Client: The target is an ATP-binding protein from Succinimonas: MITIQIPASMEQILVLRKNISEALPEQYRELTFKAELITEELLTNICKYAKNDTTLKVSFACGMSFIDRHPAFLIELADTGNEHNPFIHLKTSGIEGSIEERSIGGVGLHLVEEMASHFVYSWVDSKNKIQIFLNVE

The starting nanobody is: EVQLQASGGGLVQAGGSLRLSCAASRSLSSIRVMGWYRQAPGKQRELVASIYSLGYAYYPDSVKGRFAISRDNAENTVYLQMNSLKPEDTAVYYCNTIDYSLRDFWGQGTQVTVSS

Predicted structure:
């Protein structure tokens, strides 16, 4: 997997889409749409969190991997922002979530939870790291 | 800025159908996500459907299979087809867009009332 560094800006979505398209094997091209949408939601979350912080760095990597002995396409995004697990509140958002969070997020990270085969959040090396696994069958 | 005009609400009996429209004041190509939200009296506003510029549509479980969102880029309009309506669907419905600068814009609400 090749890791790239990008600024926290939505213009970078075109770069990330290109990387996904190049990293997905031809036989799994049907996953391109899902991978791109998940990546867009993850980048959106980082950009909202970053606001105008020009010192915040984002790293992206994608490629074939495995989860529980099954082949999977991995999408990984990491940022140097303050520690923040964006998945903590999603399970309670229907009852306890604010109207502002729902308005801003649209679908938000509910899309990631619905479409991902597996996802992991970790705080490592002073970075928020999110890994998304998409089973390829 | 984007101005949004929502229309198509009204009174319908349970099991009936309505189609809501949301016309945007500028091209949908500059808009990342368009969506419909609803708010019933005494409840928080909740997402009903979203459609991404890539064409993906998302629905929460409460409406999945009954509601369909679509867009017409030539008319700069997003539609919500609501079928098999239930009294629980009674609410003010709002359309919303989020552009690629992460600015969100809201239309005025349109009332949907489903009688039993």
């Amino acid at each position: 997997m090749i890791t790239i560094q990008i600024p926290a800006s939505m213009e970078q979505i075109l770069v990330l889409r290109k990387n996904i398209s190049e990293a997905l094997p031809e036989q799994y091209r049907e996953l391109t749409f899902k991978a791109e949408l998940i990546t867009e939601e993850l980048l959106t979350n980082i950009c909202k969190y970053a606001k105008n912080d020009t010192t915040l760095k984002v790293s992206f990597a994608c490629g074939m991997s495995f989860i529980d002995r099954h082949p999977a396409f991995l999408i990984e995004l990491a940022d140097t922002g303050n520690e923040h697990n964006p998945f903590i509140h999603l399970k309670t958002s229907g009852i306890e979530g604010s109207i502002e969070e729902r308005s801003i997020g649209g679908v938000g990270l509910h899309l990631v939870e619905e479409m991902a085969s597996h996802f992991v959040y970790s705080w490592v090396d002073s970075k928020n790291k999110i890994q998304i696994f998409l089973n390829v069958e | 800025e984007v101005q949004l005009q929502a229309s198509g609400g009204g009174l319908v009996q349970a099991g009936g159908s309505l189609r809501l429209s949301c016309a945007a004041s500028r091209s949908l190509s500059s808009i990342r996500v368009m969506g419909w939200y609803r708010q019933a009296p005494g409840k928080q506003r909740e997402l009903v459907a979203s459609i991404y510029s890539l064409g993906y549509a998302y629905y929460p479980d409460s409406v999945k299979g009954r509601f369909a969102i679509s867009r017409d880029n030539a008319e700069n309009t997003v539609y919500l087809q609501m079928n098999s309506l239930k009294p629980e669907d009674t609410a003010v419905y709002y359309c919303n867009t989020i552009d690629y600068s992460l600015r969100d814009f809201w239309g005025q609400g349109t009332q949907v009332t489903v009688s039993s």

Consultant: Every structure and outcome here comes from a computer prediction, not from an experiment.

Client: Numbering each chain sequentially, what does the binder mutation p.Tyr52Leu do? This CDR2 tyrosine rests against target Leu37 and Glu41, hydrogen-bonding to the latter.

Consultant: It comes out behind the starting design in the prediction, with no reliable binding arrangement. Leucine lacks both the ring and the hydroxyl, which probably matters beside target Glu41.

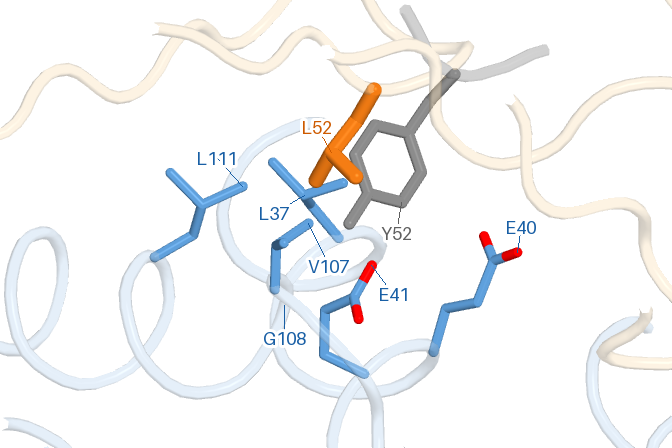
The p.Tyr52Leu site, with the old side chain gray, the new one orange, and target residues including Leu37 and Glu41 blue. These views use one predicted model apiece and draw its polar contacts as dashes; the text goes by what most predictions agree on, which may be fewer bonds.

Client: And p.Tyr56Ile? That CDR2 ring touches target Phe33, Leu37, Leu111 and Met115.

Consultant: Computed binding goes down, and the binder's placement becomes uncertain. Isoleucine is hydrophobic too, but may be too compact to span this broad patch.

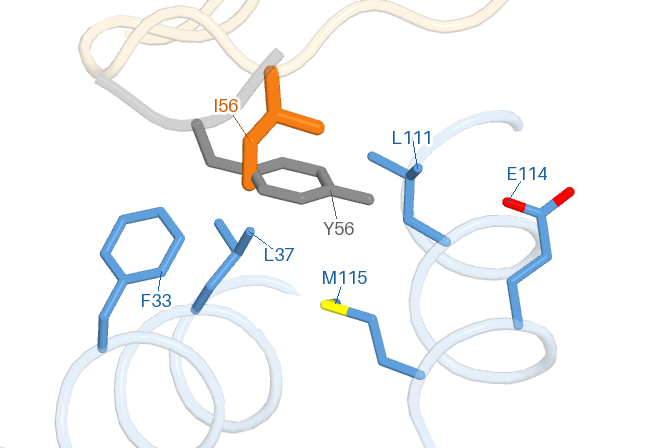
Mutation p.Tyr56Ile beside target Phe33, Leu37, Leu111 and Met115.

Client: What about p.Arg32His with p.Tyr58Leu? In CDR1, Arg32 forms salt bridges with target Glu40 and Glu41 and hydrogen-bonds to Thr44. In CDR2, Tyr58 touches target Glu114.

Consultant: The pair is predicted to weaken binding, and no dependable complex emerges. Histidine, shorter and mostly neutral, would struggle to keep those salt bridges, but either mutation could be responsible.

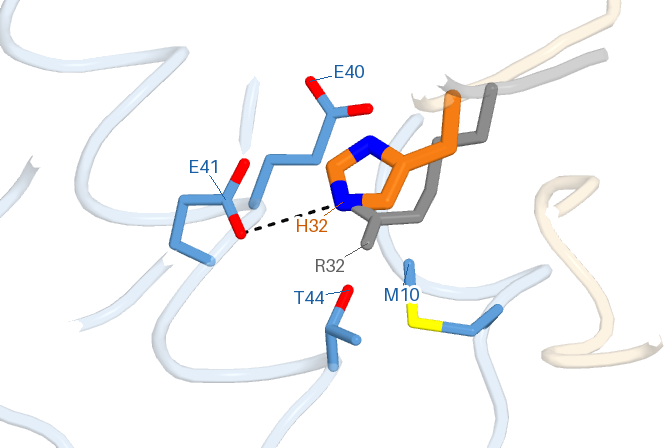
Mutation p.Arg32His near target Glu40, Glu41 and Thr44.

Client: How does p.Tyr52Val fare, replacing the ring against target Leu37 and Glu41?

Consultant: Predicted affinity falls, with the geometry unresolved. Valine is shorter than leucine and likewise offers the glutamate no hydrogen bond.

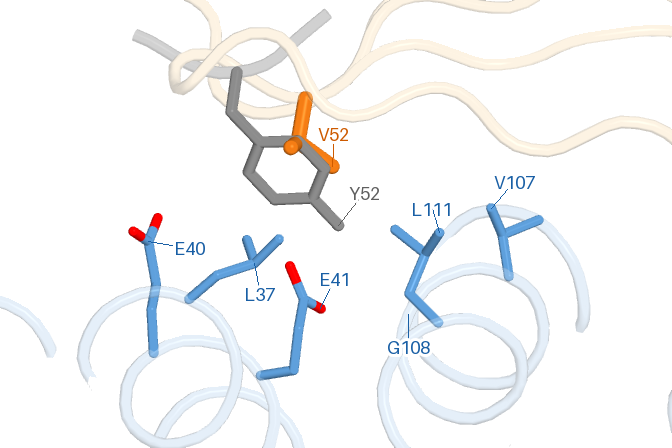
Mutation p.Tyr52Val facing target Leu37, Glu41 and Val107.

Client: And a polar replacement for those same contacts, p.Tyr52Asn?

Consultant: This variant also comes out behind in the prediction, without a trustworthy placement. Asparagine can donate hydrogen bonds but probably lacks tyrosine's reach. The starting design remains the current lead.

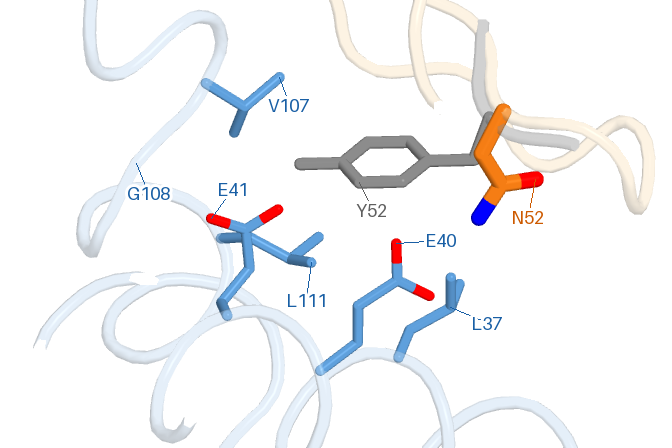
The p.Tyr52Asn variant laid onto the earlier design's pose, near target Leu37 and Glu41.

Client: What of p.Tyr100Trp in CDR3? The tyrosine only grazes target Met10, Arg17 and Glu40.

Consultant: Predicted affinity rises sharply, making this the current lead. Tryptophan settles against target Met10, Ile13 and Glu40. Its larger ring system plausibly covers a partly hydrophobic surface that tyrosine hardly reaches.

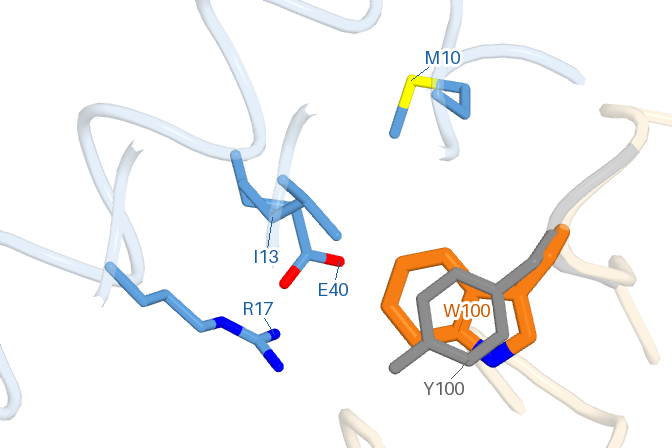
Mutation p.Tyr100Trp among target Met10, Ile13, Arg17 and Glu40.

Client: On that background, what about p.Leu54Asn with p.Asp104Glu? Leu54 in CDR2 touches target Arg17, Phe33, Glu36 and Leu37, while Asp104 in CDR3 has no consistent partner.

Consultant: Computed binding goes down. Binder Asn54 and Ser53 gain hydrogen bonds to target Glu36 and Arg17, respectively. Binder Glu104 stays unengaged, and Tyr56 loses target Leu111. The new bonds may not repay the lost hydrophobic packing, though the two mutations' effects cannot be separated.

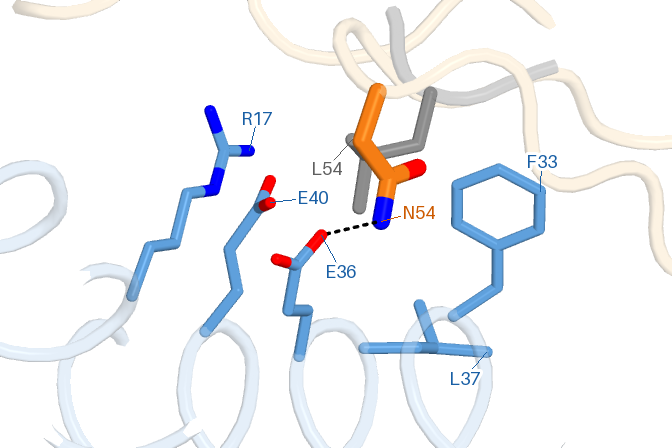
Mutation p.Leu54Asn beside target Arg17, Phe33, Glu36 and Leu37.

Client: And p.Ile98Glu? This CDR3 isoleucine leans on Ile104 in a target loop.

Consultant: It is predicted to strengthen binding and joins Trp100 in the current lead. The glutamate forms a salt bridge with target Lys48. That apparently outweighs both the lost packing and the new proximity of binder Arg32 to the same positive lysine.

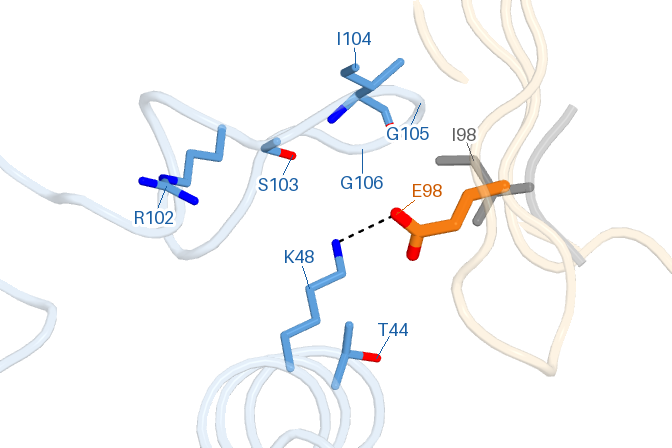
Mutation p.Ile98Glu near target Lys48, Ile104 and Gly105.

Client: What happens with p.Ile31Leu plus p.Glu98Gln? Ile31 in CDR1 makes no lasting contact, and Glu98 holds that salt bridge.

Consultant: The variant comes out ahead in the prediction, and both mutations carry forward. Leu31 remains unengaged, while Gln98 trades the salt bridge for contact with target Gly105. Binder Arg32 now hydrogen-bonds to that glycine's backbone and is no longer close to target Lys48. A better fit against the loop may explain the gain, but neither mutation can take sole credit.

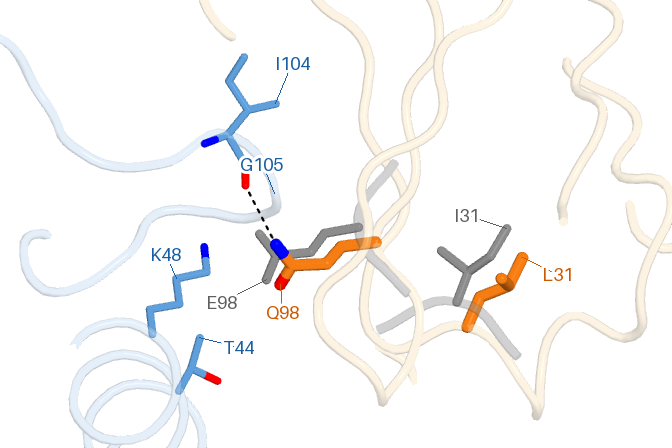
Mutations p.Glu98Gln and p.Ile31Leu, with target Lys48, Ile104 and Gly105.

Client: How does p.Tyr52Asn behave in this setting? The tyrosine now touches target Leu37, Glu41 and Leu111, and hydrogen-bonds to Glu41 and the Val107 backbone.

Consultant: Predicted affinity falls steeply. Asparagine merely brushes target Leu37 and Glu40. Binder Arg32 loses its bond to target Gly105, and binder Val33 loses target Gly106, suggesting that the tyrosine also supports its neighbours' hold on the loop.

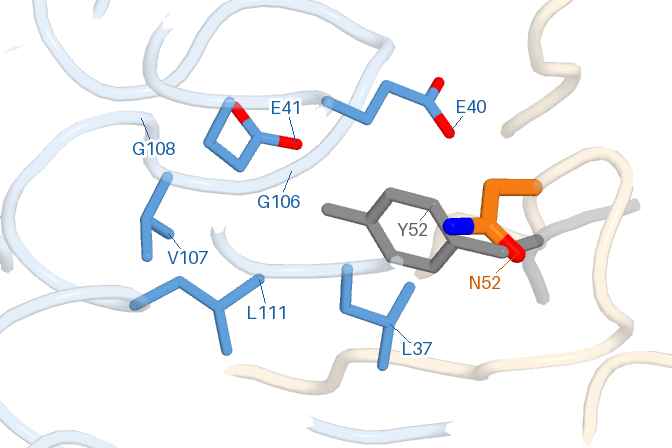
Mutation p.Tyr52Asn with target Leu37, Glu41, Val107 and Leu111.

Client: What about p.Tyr58Leu alone? In the current lead, the ring lies against target Val107.

Consultant: It is predicted to weaken binding. Leucine touches target Leu111 instead, while binder Val33 loses target Gly106 and binder Tyr52 loses its bond to the Val107 backbone. The ring may help keep the target loop seated.

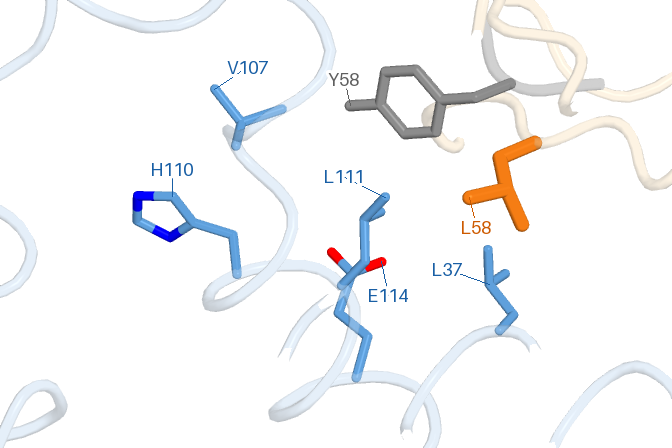
Mutation p.Tyr58Leu near target Val107, Leu111 and Glu114.

Client: And p.Val33Ile? This CDR1 valine nestles against target Gly105 and Gly106.

Consultant: Computed binding is essentially unchanged, so valine stays. Isoleucine keeps only the Gly105 contact. Binder Tyr52 loses its bond to target Val107, and binder Leu102 loses target Lys48. The contacts don't explain why these losses cost so little.

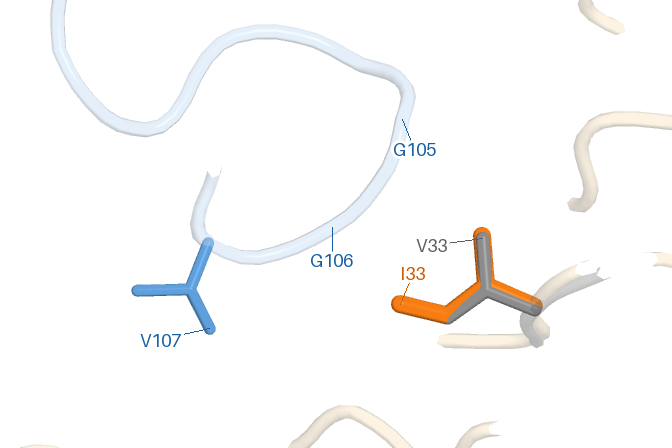
Mutation p.Val33Ile against target Gly105, Gly106 and Val107.

Client: What does p.Met34Thr do? That CDR1 methionine has no regular contact with the target.

Consultant: It comes out about level in the prediction and is not kept. Threonine doesn't engage the target either, which probably explains the tolerance, although binder Leu102 loses target Lys48.

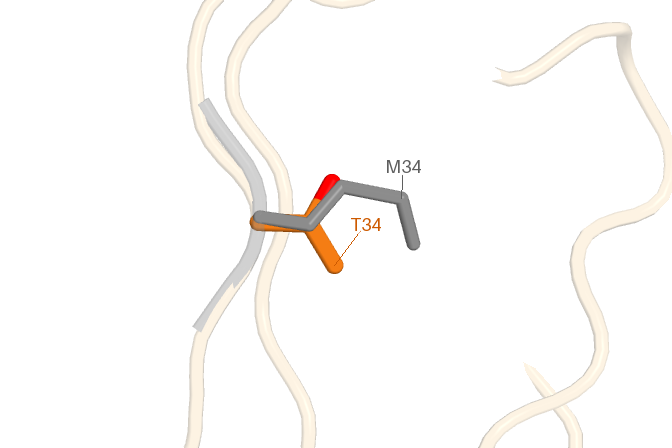
Mutation p.Met34Thr, with no target residue close enough to draw.

Client: How about p.Leu54Phe? The leucine currently meets target Arg17, Glu36 and Leu37.

Consultant: Predicted affinity falls. Phenylalanine touches target Phe33 and Leu37 but gives up Arg17 and Glu36. Binder Tyr52 and Tyr56 lose target Leu111 and Met115, respectively, and binder Arg32 loses its backbone hydrogen bond. The bulkier ring may nudge its neighbours out of position.

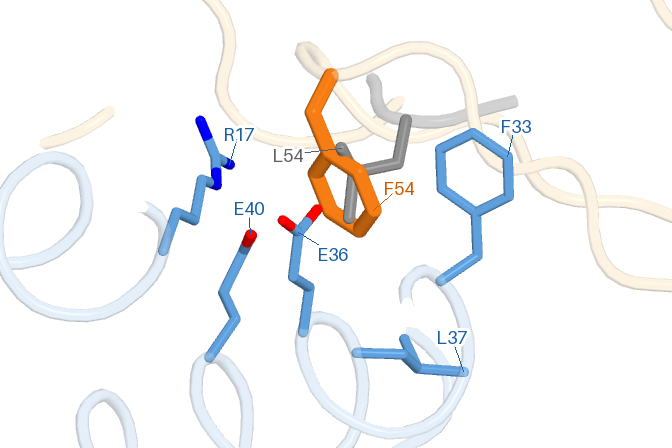
Mutation p.Leu54Phe beside target Arg17, Phe33, Glu36 and Leu37.

Client: And p.Val33Ser, at the position touching target Gly105 and Gly106?

Consultant: Computed binding goes down a long way. Serine makes no stable contact, and the binder shifts, bringing framework Gln44 against target Ser98, and framework Arg45 and Trp106 against target Ile99. Binder Tyr52 loses its hydrogen bonds, and Arg32 its bond to the loop. Since isoleucine is tolerated, nonpolar bulk here seems to hold the binder's orientation.

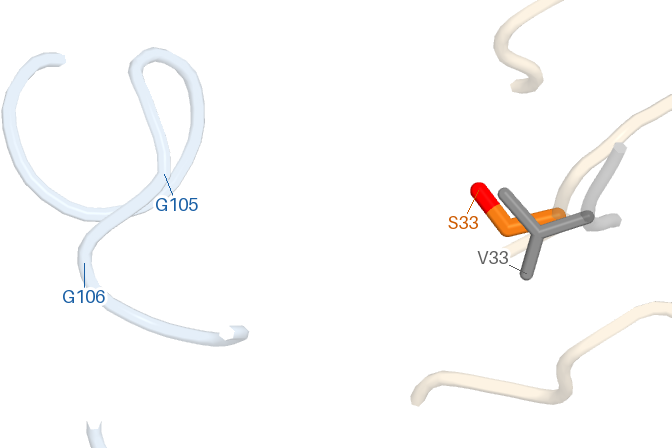
Mutation p.Val33Ser next to target Gly105 and Gly106.

Client: What about p.Leu102Val in CDR3? The leucine contacts target Met10, Thr44, Cys47 and Lys48.

Consultant: This variant comes out behind in the prediction. Valine keeps those partners except Cys47, probably because it is too short. Binder Leu54 also loses target Glu36, and binder Arg32 its bond to target Gly105.

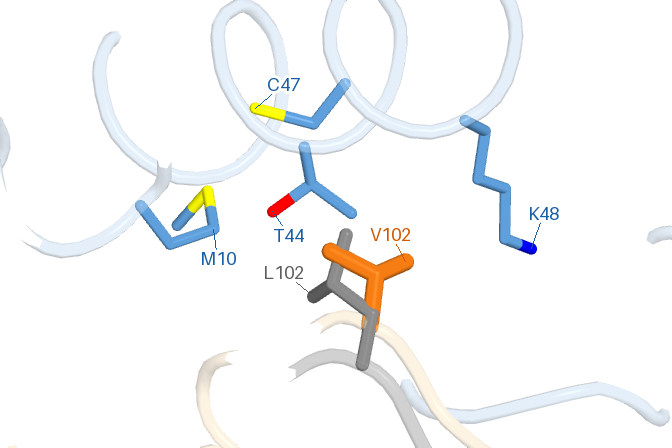
Mutation p.Leu102Val among target Met10, Thr44, Cys47 and Lys48.

Client: And p.Arg32Tyr? The arginine pairs with target Glu40 and Glu41, touches Thr44 and bonds to the Gly105 backbone.

Consultant: It is predicted to weaken binding greatly, leaving no credible complex to inspect. Tyrosine is large but neutral, so it presumably leaves the adjacent glutamates without a countercharge.

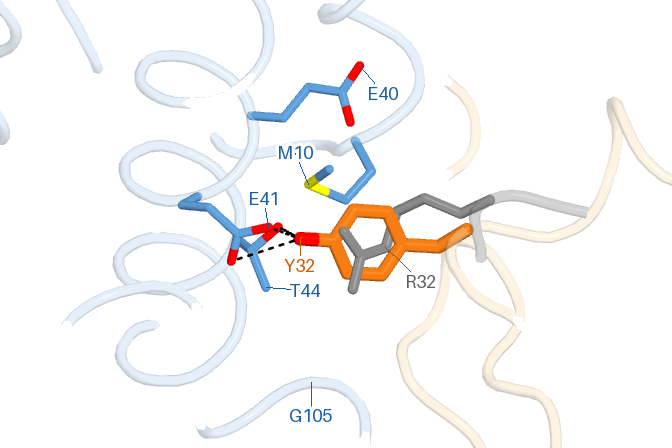
Mutation p.Arg32Tyr facing target Glu40, Glu41, Thr44 and Gly105.

Client: What if p.Arg32Asn replaces the arginine at those glutamates?

Consultant: Predicted affinity again falls sharply, and the binder cannot be placed with confidence. A short amide supplies neither charge nor reach, suggesting that polarity alone is insufficient.

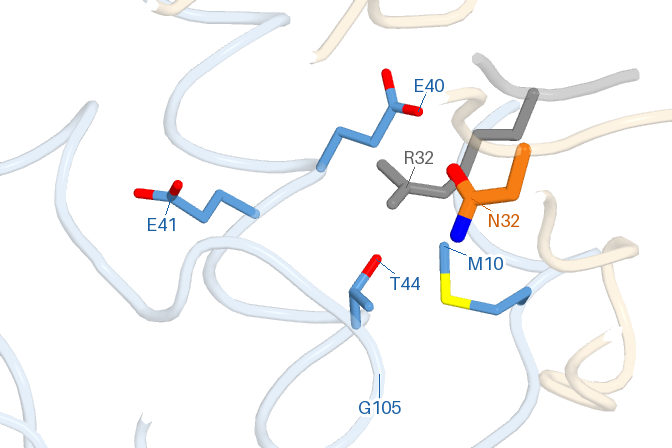
Mutation p.Arg32Asn near target Glu40, Glu41, Thr44 and Gly105.

Client: Which design is best overall?

Consultant: The one carrying p.Ile31Leu, p.Ile98Gln and p.Tyr100Trp. It comes out far ahead of the start in the prediction, with a confidently modelled interface: EVQLQASGGGLVQAGGSLRLSCAASRSLSSLRVMGWYRQAPGKQRELVASIYSLGYAYYPDSVKGRFAISRDNAENTVYLQMNSLKPEDTAVYYCNTQDWSLRDFWGQGTQVTVSS

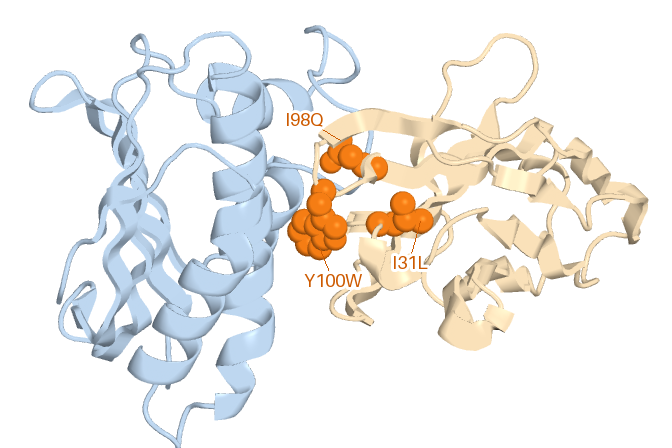
The whole final complex, with the target pale blue, the binder pale orange and side chains that differ from the start as orange spheres.

Client: So what does this target want from a binder?

Consultant: The predictions favor a long, positive arginine at binder position 32 for target Glu40 and Glu41, and a tyrosine at 52 that reaches both Glu41 and the target loop. They favor broad aromatic surfaces too: binder Tyr56 over the patch around target Leu37 and Met115, binder Tyr58 on target Val107, and especially binder Trp100 against target Met10 and Ile13.

Leucine fits best among the residues tried at binder positions 54 and 102, and position 33 suits valine or isoleucine against the loop glycines. Glutamine at 98 is favored in company with Leu31, while position 34 tolerates threonine. The predictions argue against removing the charge at 32, replacing the CDR2 tyrosines with smaller residues, putting serine at 33, enlarging 54 or shortening 102.